Fitting a nanobody to the acidic and nonpolar surfaces of HypA

The site on HypA, a hydrogenase maturation factor from a Chloroflexota bacterium, posed a mixed chemical problem. Acidic loop residues lay near a nonpolar patch of tryptophan, valine, isoleucine and proline, and one nanobody had to accommodate both. The complexes described here were modelled, and every binding outcome is a prediction rather than a measurement.

Target sequence: MHELGIAQEMLKVALEYATKNNASHITQFSVAMSAAADESEESLKFHFEHVTRGTIAEGARVDITRVPVPVKCLECGNDFEWTPELIACPKCASPRIRALPQDEFKLTSIEVE

Starting nanobody: QVQLQESGGGLVQAGGSLRLSCVASGRIYSNGNMVWFRQAPGKERKFVAAIRKDITAYAESVKGRFTISRDNAKNTVHLQMNSLKPEDTAVYYCHSQYLLGNAEYWGKGTQVTVSS

This is the structural model for those sequences.
Amino acid sequence: MHELGIAQEMLKVALEYATKNNASHITQFSVAMSAAADESEESLKFHFEHVTRGTIAEGARVDITRVPVPVKCLECGNDFEWTPELIACPKCASPRIRALPQDEFKLTSIEVE
Amino acid sequence: QVQLQESGGGLVQAGGSLRLSCVASGRIYSNGNMVWFRQAPGKERKFVAAIRKDITAYAESVKGRFTISRDNAKNTVHLQMNSLKPEDTAVYYCHSQYLLGNAEYWGKGTQVTVSS
């Protein structure tokens, strides 16, 4: 499952950081989630709850922020930030756009004790 | 991969109605756009209508006459075309785009001919 693998990788990175810094607990994950990602926030949080059991991250909060997608219009070349409310280029109304590189999910920070 | 198949085109007199359907085989992402384009003889392919979830957009030339809708249970998008004009004569193409992968998918098109 795509969300499960994402949660596992983020936990791995977080545990490595926490260990390096002698933290006893991880209390929060802050995750940037692309506005274009098809996965639900609830699904990702569910998988975090599952994969953190038995680790120093058990019970940690998961804060998710949706991040606009940087895009270029294929018709007029306009650069803009895409969000789900935009169905077409704001300059020329073309729905044909190209996404610039962006991580679908990114662990932006953790909070530790 | 997504494959798109249009249907519902045909010959109709001006003022009439047609309902186009586009059935998707393969995975349709909920945040992906489903779009109708049309191409008149000798002209470039032009935007007609788009839908994503419950958000819709229309080309100015079709507002108030055309309605785009989707049936998620059947992986189908519809275009209800009312008050048809000879200017609406074109091949209508279903288009899907998955933004994060920059993948575009096109159907083979369905002909709509509106006679005077």
């Amino acid at each position: 499952m795509h969300e499960l693998g994402i949660a596992q990788e983020m936990l791995k990175v977080a545990l490595e950081y926490a260990t390096k810094n002698n933290a006893s607990h991880i209390t929060q994950f802050s995750v940037a989630m692309s506005a274009a990602a098809d996965e639900s926030e609830e699904s990702l949080k569910f998988h975090f709850e599952h994969v953190t059991r038995g680790t120093i991250a058990e019970g940690a909060r998961v804060d998710i922020t949706r991040v606009p997608v940087p895009v270029k219009c294929l018709e007029c070349g306009n650069d803009f930030e895409w969000t789900p409310e935009l169905i077409a280029c704001p300059k020329c109304a073309s729905p044909r756009i190209r996404a610039l590189p962006q991580d679908e999910f990114k662990l932006t920070s953790i909070e530790v004790e | 991969q997504v494959q798109l198949q249009e249907s519902g085109g045909g010959l109709v007199q001006a003022g009439g109605s047609l309902r186009l359907s586009c059935v998707a085989s393969g995975r349709i992402y909920s945040n992906g756009n489903m779009v109708w384009f049309r191409q008149a003889p000798g002209k470039e392919r032009k935007f007609v209508a788009a839908i994503r979830k419950d958000i819709t957009a229309y080309a100015e030339s079709v507002k108030g006459r055309f309605t785009i809708s989707r049936d998620n249970a059947k992986n189908t998008v519809h275009l209800q075309m009312n008050s048809l004009k000879p200017e609406d004569t074109a091949v209508y193409y279903c288009h899907s785009q998955y933004l994060l992968g920059n993948a575009e998918y096109w159907g083979k098109g369905t002909q709509v001919t509106v006679s005077s």

Residues are numbered sequentially along each chain, with no antibody numbering scheme. Mutations always refer to the binder, and each step was compared with the parent sequence, the best design up to that point.

With N33->W + R52->I, predicted affinity fell sharply. In CDR2, R52 had rested against the target's W82, P84 and I87 and hydrogen-bonded to its backbone, which an isoleucine side chain cannot do. CDR1's N33 had only grazed target I87. The mutant had no reliable docking arrangement, leaving the cause uncertain.

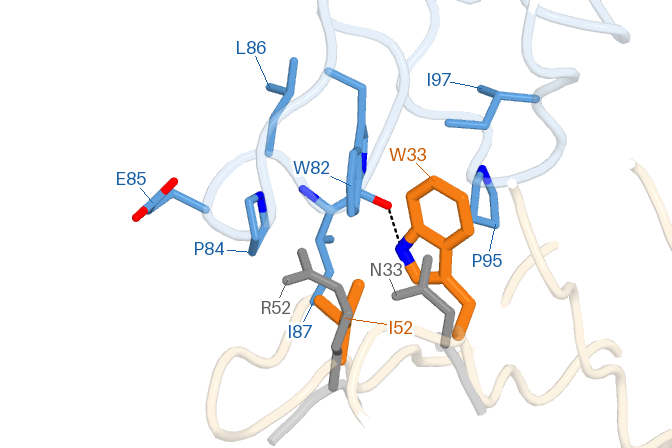
N33->W + R52->I near target W82, P84 and I87, with old side chains gray, new ones orange and target residues blue. Here and below, any dashes link polar atoms that lie close in one sampled model; some don't hold up in repeat predictions, and the text doesn't count them.

The bottom line on A50->D + Q97->S was poorer predicted binding. CDR2's A50 had touched target I87, and CDR3's Q97 had hydrogen-bonded to the backbone of target I97. No convincing complex emerged, though a charge beside nonpolar I87 may have been costly.

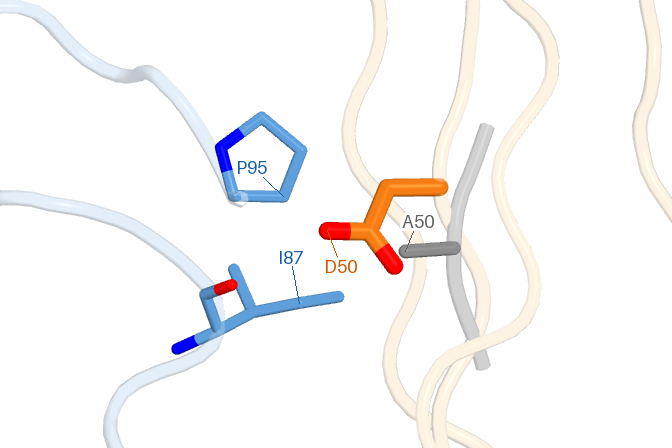
A50->D beside target I87 and P95.

Per the model, Y29->T + S30->K probably left recognition of the target intact. In CDR1, threonine kept little of the tyrosine's contact with target D38, and lysine leaned on D38 without the serine's hydrogen bonds. Those bonds appeared dispensable, and the parent sequence stayed.

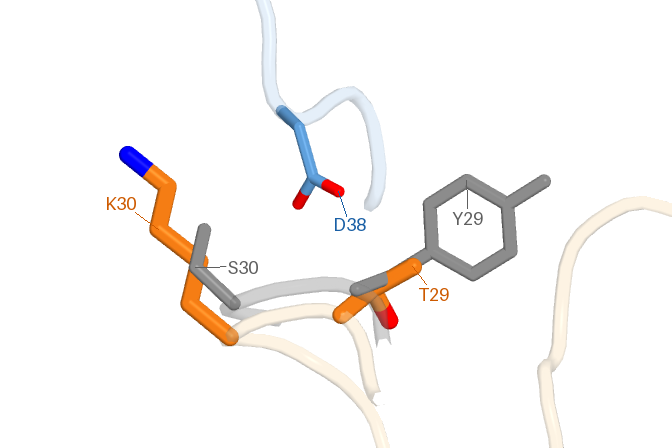
Y29->T + S30->K beside target D38.

With L100->R, predicted affinity rose. This CDR3 leucine had lain against the target's A36, A37 and E104. Arginine kept the alanine contacts and formed salt bridges with target D38, E39 and E104, while binder Y98 gained a hydrogen bond to D38. Its broad, positively charged tip likely suited the clustered acids, and the mutation was carried forward.

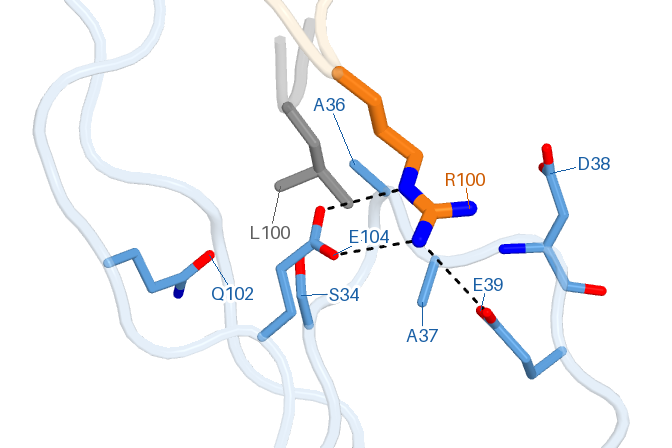
L100->R among target A36, A37, D38, E39 and E104.

For Y98->E, the bottom line was essentially unchanged predicted binding. Glutamate gave up that new hydrogen bond to target D38 and found no lasting partner, suggesting the bond contributed little. The parent sequence kept Y98.

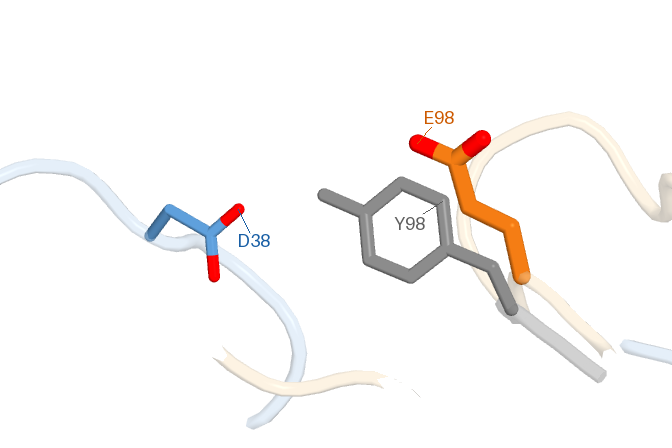
Y98->E near target D38.

Per the model, I55->V + R100->K probably impaired recognition. In CDR2, valine still reached target I87 but lost E85. Lysine bridged only to target E104, dropping the other acids and both alanines. Keeping the charge had not preserved arginine's contacts, though either mutation could have contributed to the decline.

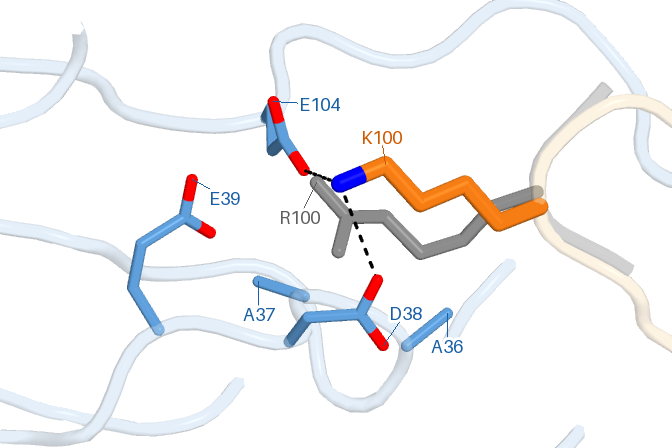
R100->K against target A36, A37, D38, E39 and E104.

With R52->Y + I55->T, computed affinity increased. Tyrosine lost the arginine's hydrogen bond to the backbone of target P84, but covered W82 as well as P84 and I87. Threonine supplied a bond to that backbone while keeping the isoleucine's contacts with target E85 and I87. This division of labor plausibly explained the gain, and both mutations joined the parent sequence.

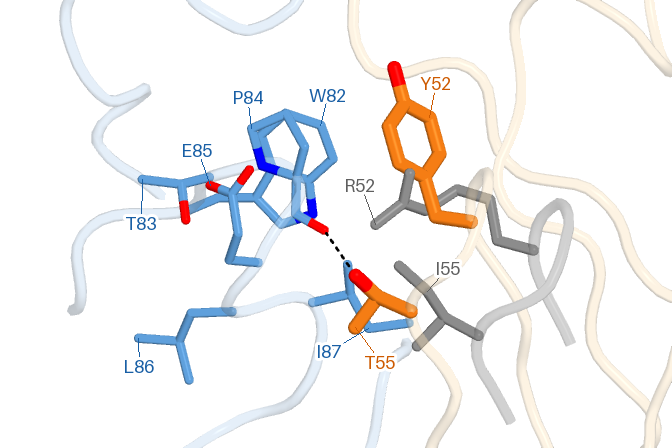
R52->Y + I55->T beside target W82, P84, E85 and I87.

The bottom line on T55->E + L99->F was weaker predicted binding. Glutamate lost the backbone bond and target I87, touching only the like-charged E85. In CDR3, phenylalanine retained target A36, W82 and I97 but lost A99, and binder R100 slipped off the target's A36 and A37. Either mutation could have been responsible.

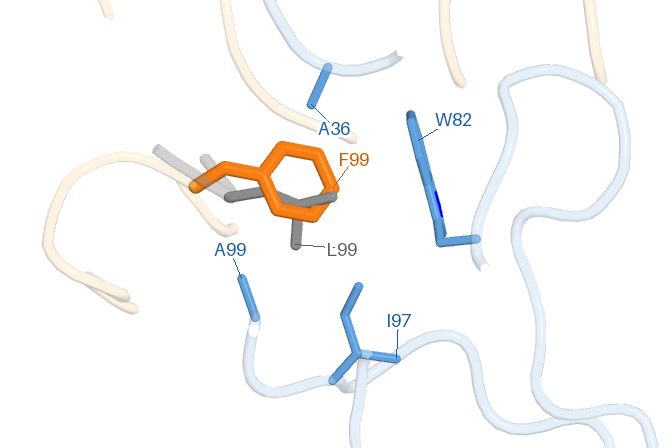
L99->F among target A36, W82, I97 and A99.

Per the model, Y52->M + R100->K probably impaired recognition severely. Methionine held target W82 and I87 but missed P84. Lysine bridged to target D38 and E104 but lost E39 and both alanines, so two parts of the interface thinned at once.

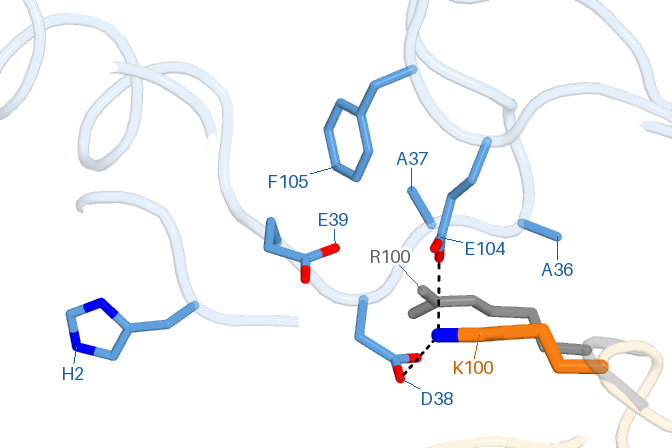
R100->K near target A36, A37, D38, E39 and E104.

With A50->G + R100->M, predicted affinity dropped. A50 had by now settled against target P95, a contact glycine lost. Methionine touched target A36 and E104 but, being uncharged, replaced none of the salt bridges, a plausible part of the cost.

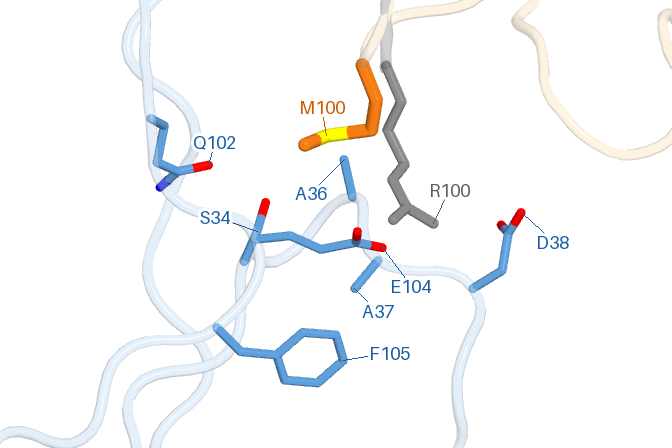
R100->M near target A36, A37, D38 and E104.

For R100->F + E104->K, the bottom line was much poorer predicted binding, with no dependable placement of the binder. Phenylalanine removed the charge facing the target's acids, while lysine reversed the CDR3 charge that had paired with target R96. Their effects could not be separated.

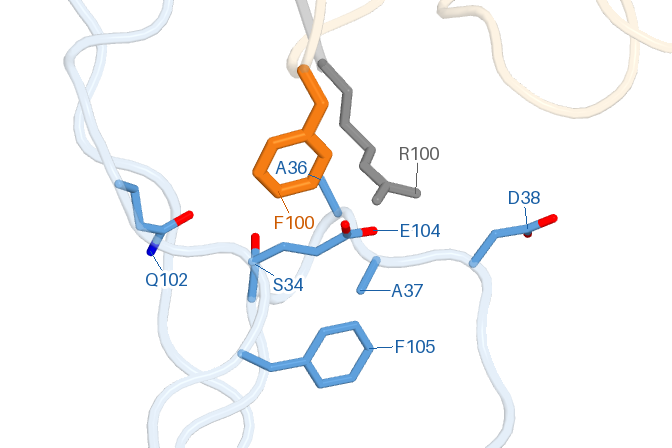
R100->F near target A36, A37, D38 and E104.

Per the model, T55->M + Y98->S probably damaged recognition badly. Methionine lacked the hydroxyl that had bonded to target P84, and serine removed the ring that had reached toward target D38. Since Y98->E had been tolerated, position 55 was the likelier culprit, but the complex was too uncertain to tell.

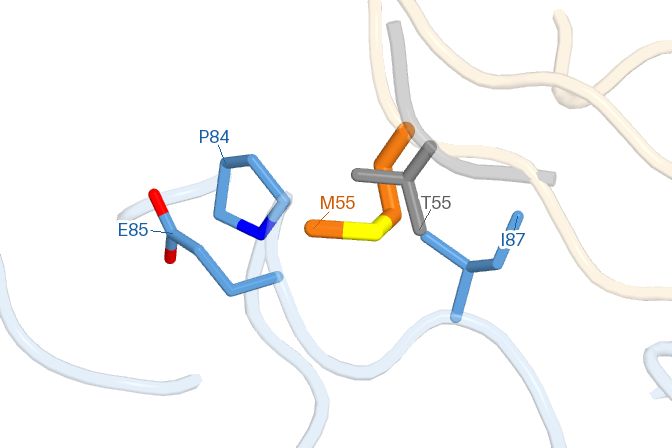
T55->M beside target P84, E85 and I87.

With I51->F + T55->E, computed affinity declined. CDR2's I51 had only brushed target I87, and phenylalanine made no persistent contact. Glutamate again lost target P84 and I87 and sat against E85, adding to the suspicion that an acid fitted poorly here.

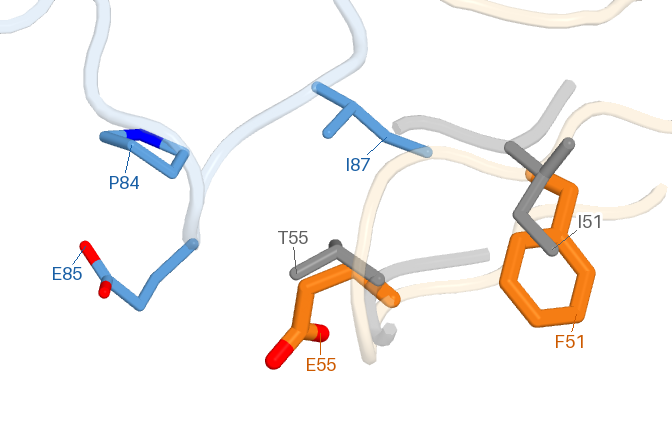
I51->F + T55->E near target P84, E85 and I87.

The bottom line on A50->M + R100->H was far weaker predicted binding, and the binder could not be placed with confidence. Methionine may have crowded target P95, while the shorter, mostly neutral histidine was unlikely to reproduce arginine's salt bridges.

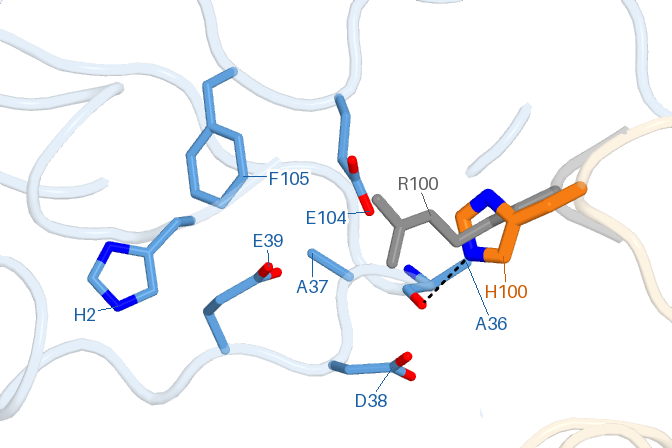
R100->H near target D38, E39 and E104.

Per the model, Q97->L + G101->Y probably enhanced recognition. Leucine gave up the glutamine's backbone hydrogen bond but stayed against target I97, and binder L99 picked up target V69 and V71. Neither residue at CDR3 position 101 made steady contact. The loop may have seated better on the nonpolar patch, and both mutations were kept.

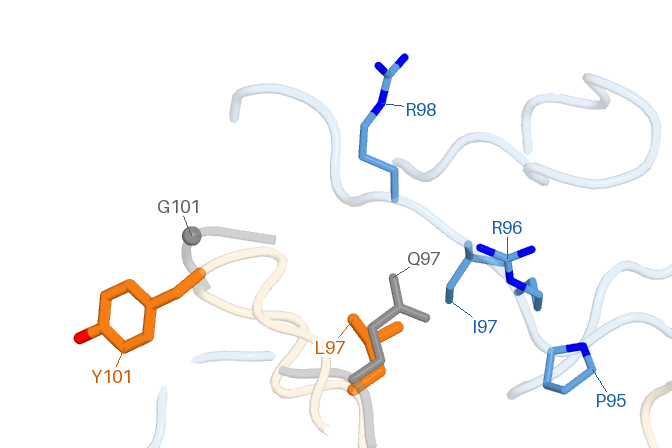
Q97->L + G101->Y near target R96, I97 and R98.

With R27->M + T55->P, predicted affinity fell. CDR1 position 27 had no stable target contact before or after. Proline touched target P84 and E85 but lost I87 and could not donate the hydrogen bond, making it the more likely cause.

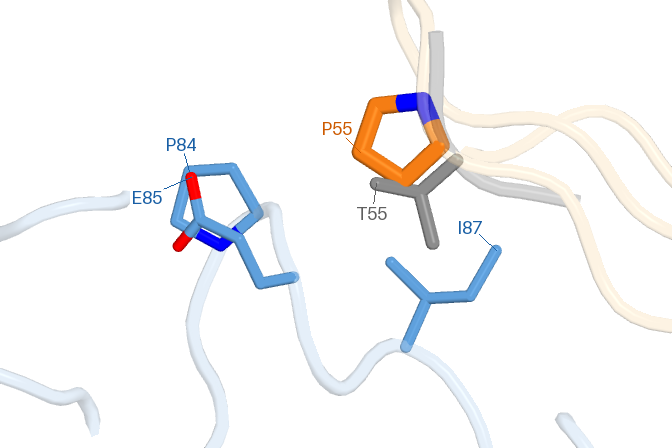
T55->P beside target P84, E85 and I87.

For N33->I + E104->D, the bottom line was improved predicted binding. Asparagine had skimmed the target's W82, I87 and I97, whereas isoleucine sat firmly against W82. The shorter aspartate lost the salt bridge to target R96. Better nonpolar contact may have outweighed that loss, and the pair entered the parent sequence.

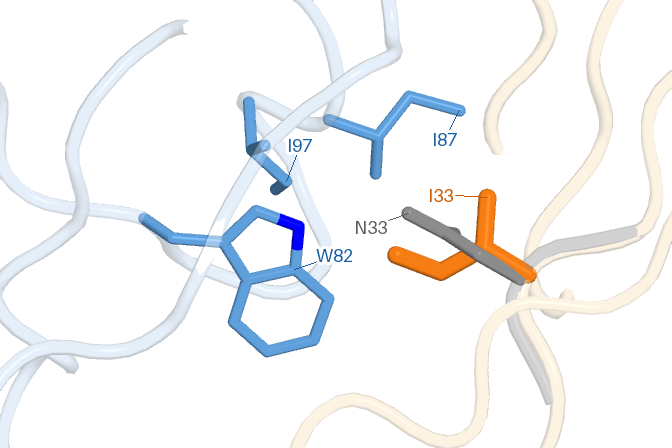
N33->I beside target W82, I87 and I97.

Per the model, N31->R + Y52->T probably weakened recognition greatly. In CDR1, arginine exchanged a hydrogen bond to target D38 for a salt bridge. The new threonine bonded to the backbone of target P84, but binder T55 lost its own bond there. The tyrosine's packing against target W82 and P84 also vanished, perhaps the greater cost.

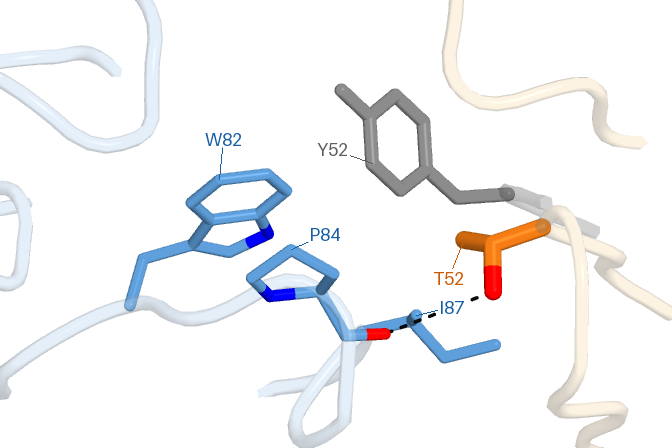
Y52->T beside target W82, P84 and I87.

With A50->K, predicted affinity fell steeply. Lysine left target P95 and reached the backbone of P84. Binder V35 lost target P95, framework F37 shifted from target R96 to P95, and binder N31 lost its hydrogen bond to target D38. The long, charged side chain apparently forced the binder into a poorer position.

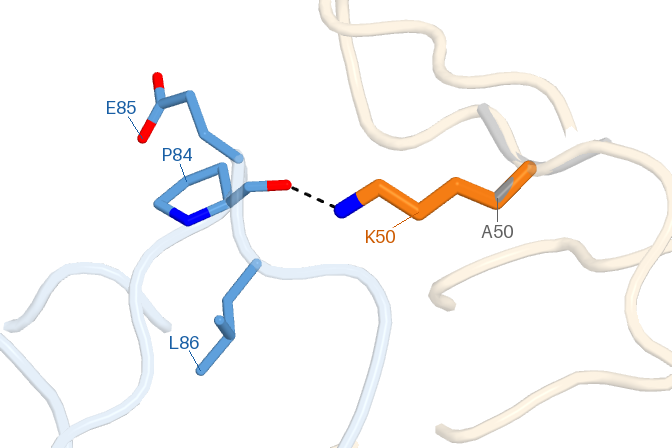
A50->K near target P84, E85 and L86, with the old binder superimposed on the new pose.

The best design carried N33->I + R52->Y + I55->T + Q97->L + L100->R + G101->Y + E104->D. Its modelled interface was confident, and it was predicted to bind far better than the starting nanobody.

Final sequence: QVQLQESGGGLVQAGGSLRLSCVASGRIYSNGIMVWFRQAPGKERKFVAAIYKDTTAYAESVKGRFTISRDNAKNTVHLQMNSLKPEDTAVYYCHSLYLRYNADYWGKGTQVTVSS

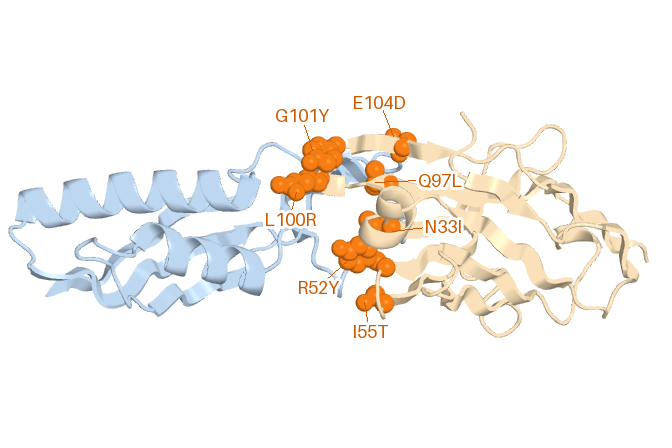
The final complex, with the target pale blue, the binder pale orange and side chains that differ from the start as orange spheres.

For this target, the predictions favored arginine at binder position 100, spanning the target's D38, E39 and E104. This was the only gain traced to a single mutation. They also favored nonpolar cover for the patch around target W82 and I97, supplied by binder I33, Y52, L97 and L99, and a threonine at 55 bonding to the backbone of target P84. Around target P95 and R96, the best design kept a small alanine at 50 alongside binder V35, F37 and F47. Binder N31 held a hydrogen bond to target D38, and N102 another to the backbone of target A99.

The predictions disfavored lysine at 50 most directly. Evidence from paired mutations also argued against other replacements for that alanine, giving up arginine at 100, losing the aromatic ring at 52, and putting glutamate, methionine or proline at 55. Individual polar contacts from binder S30, Y98 and E104 appeared expendable.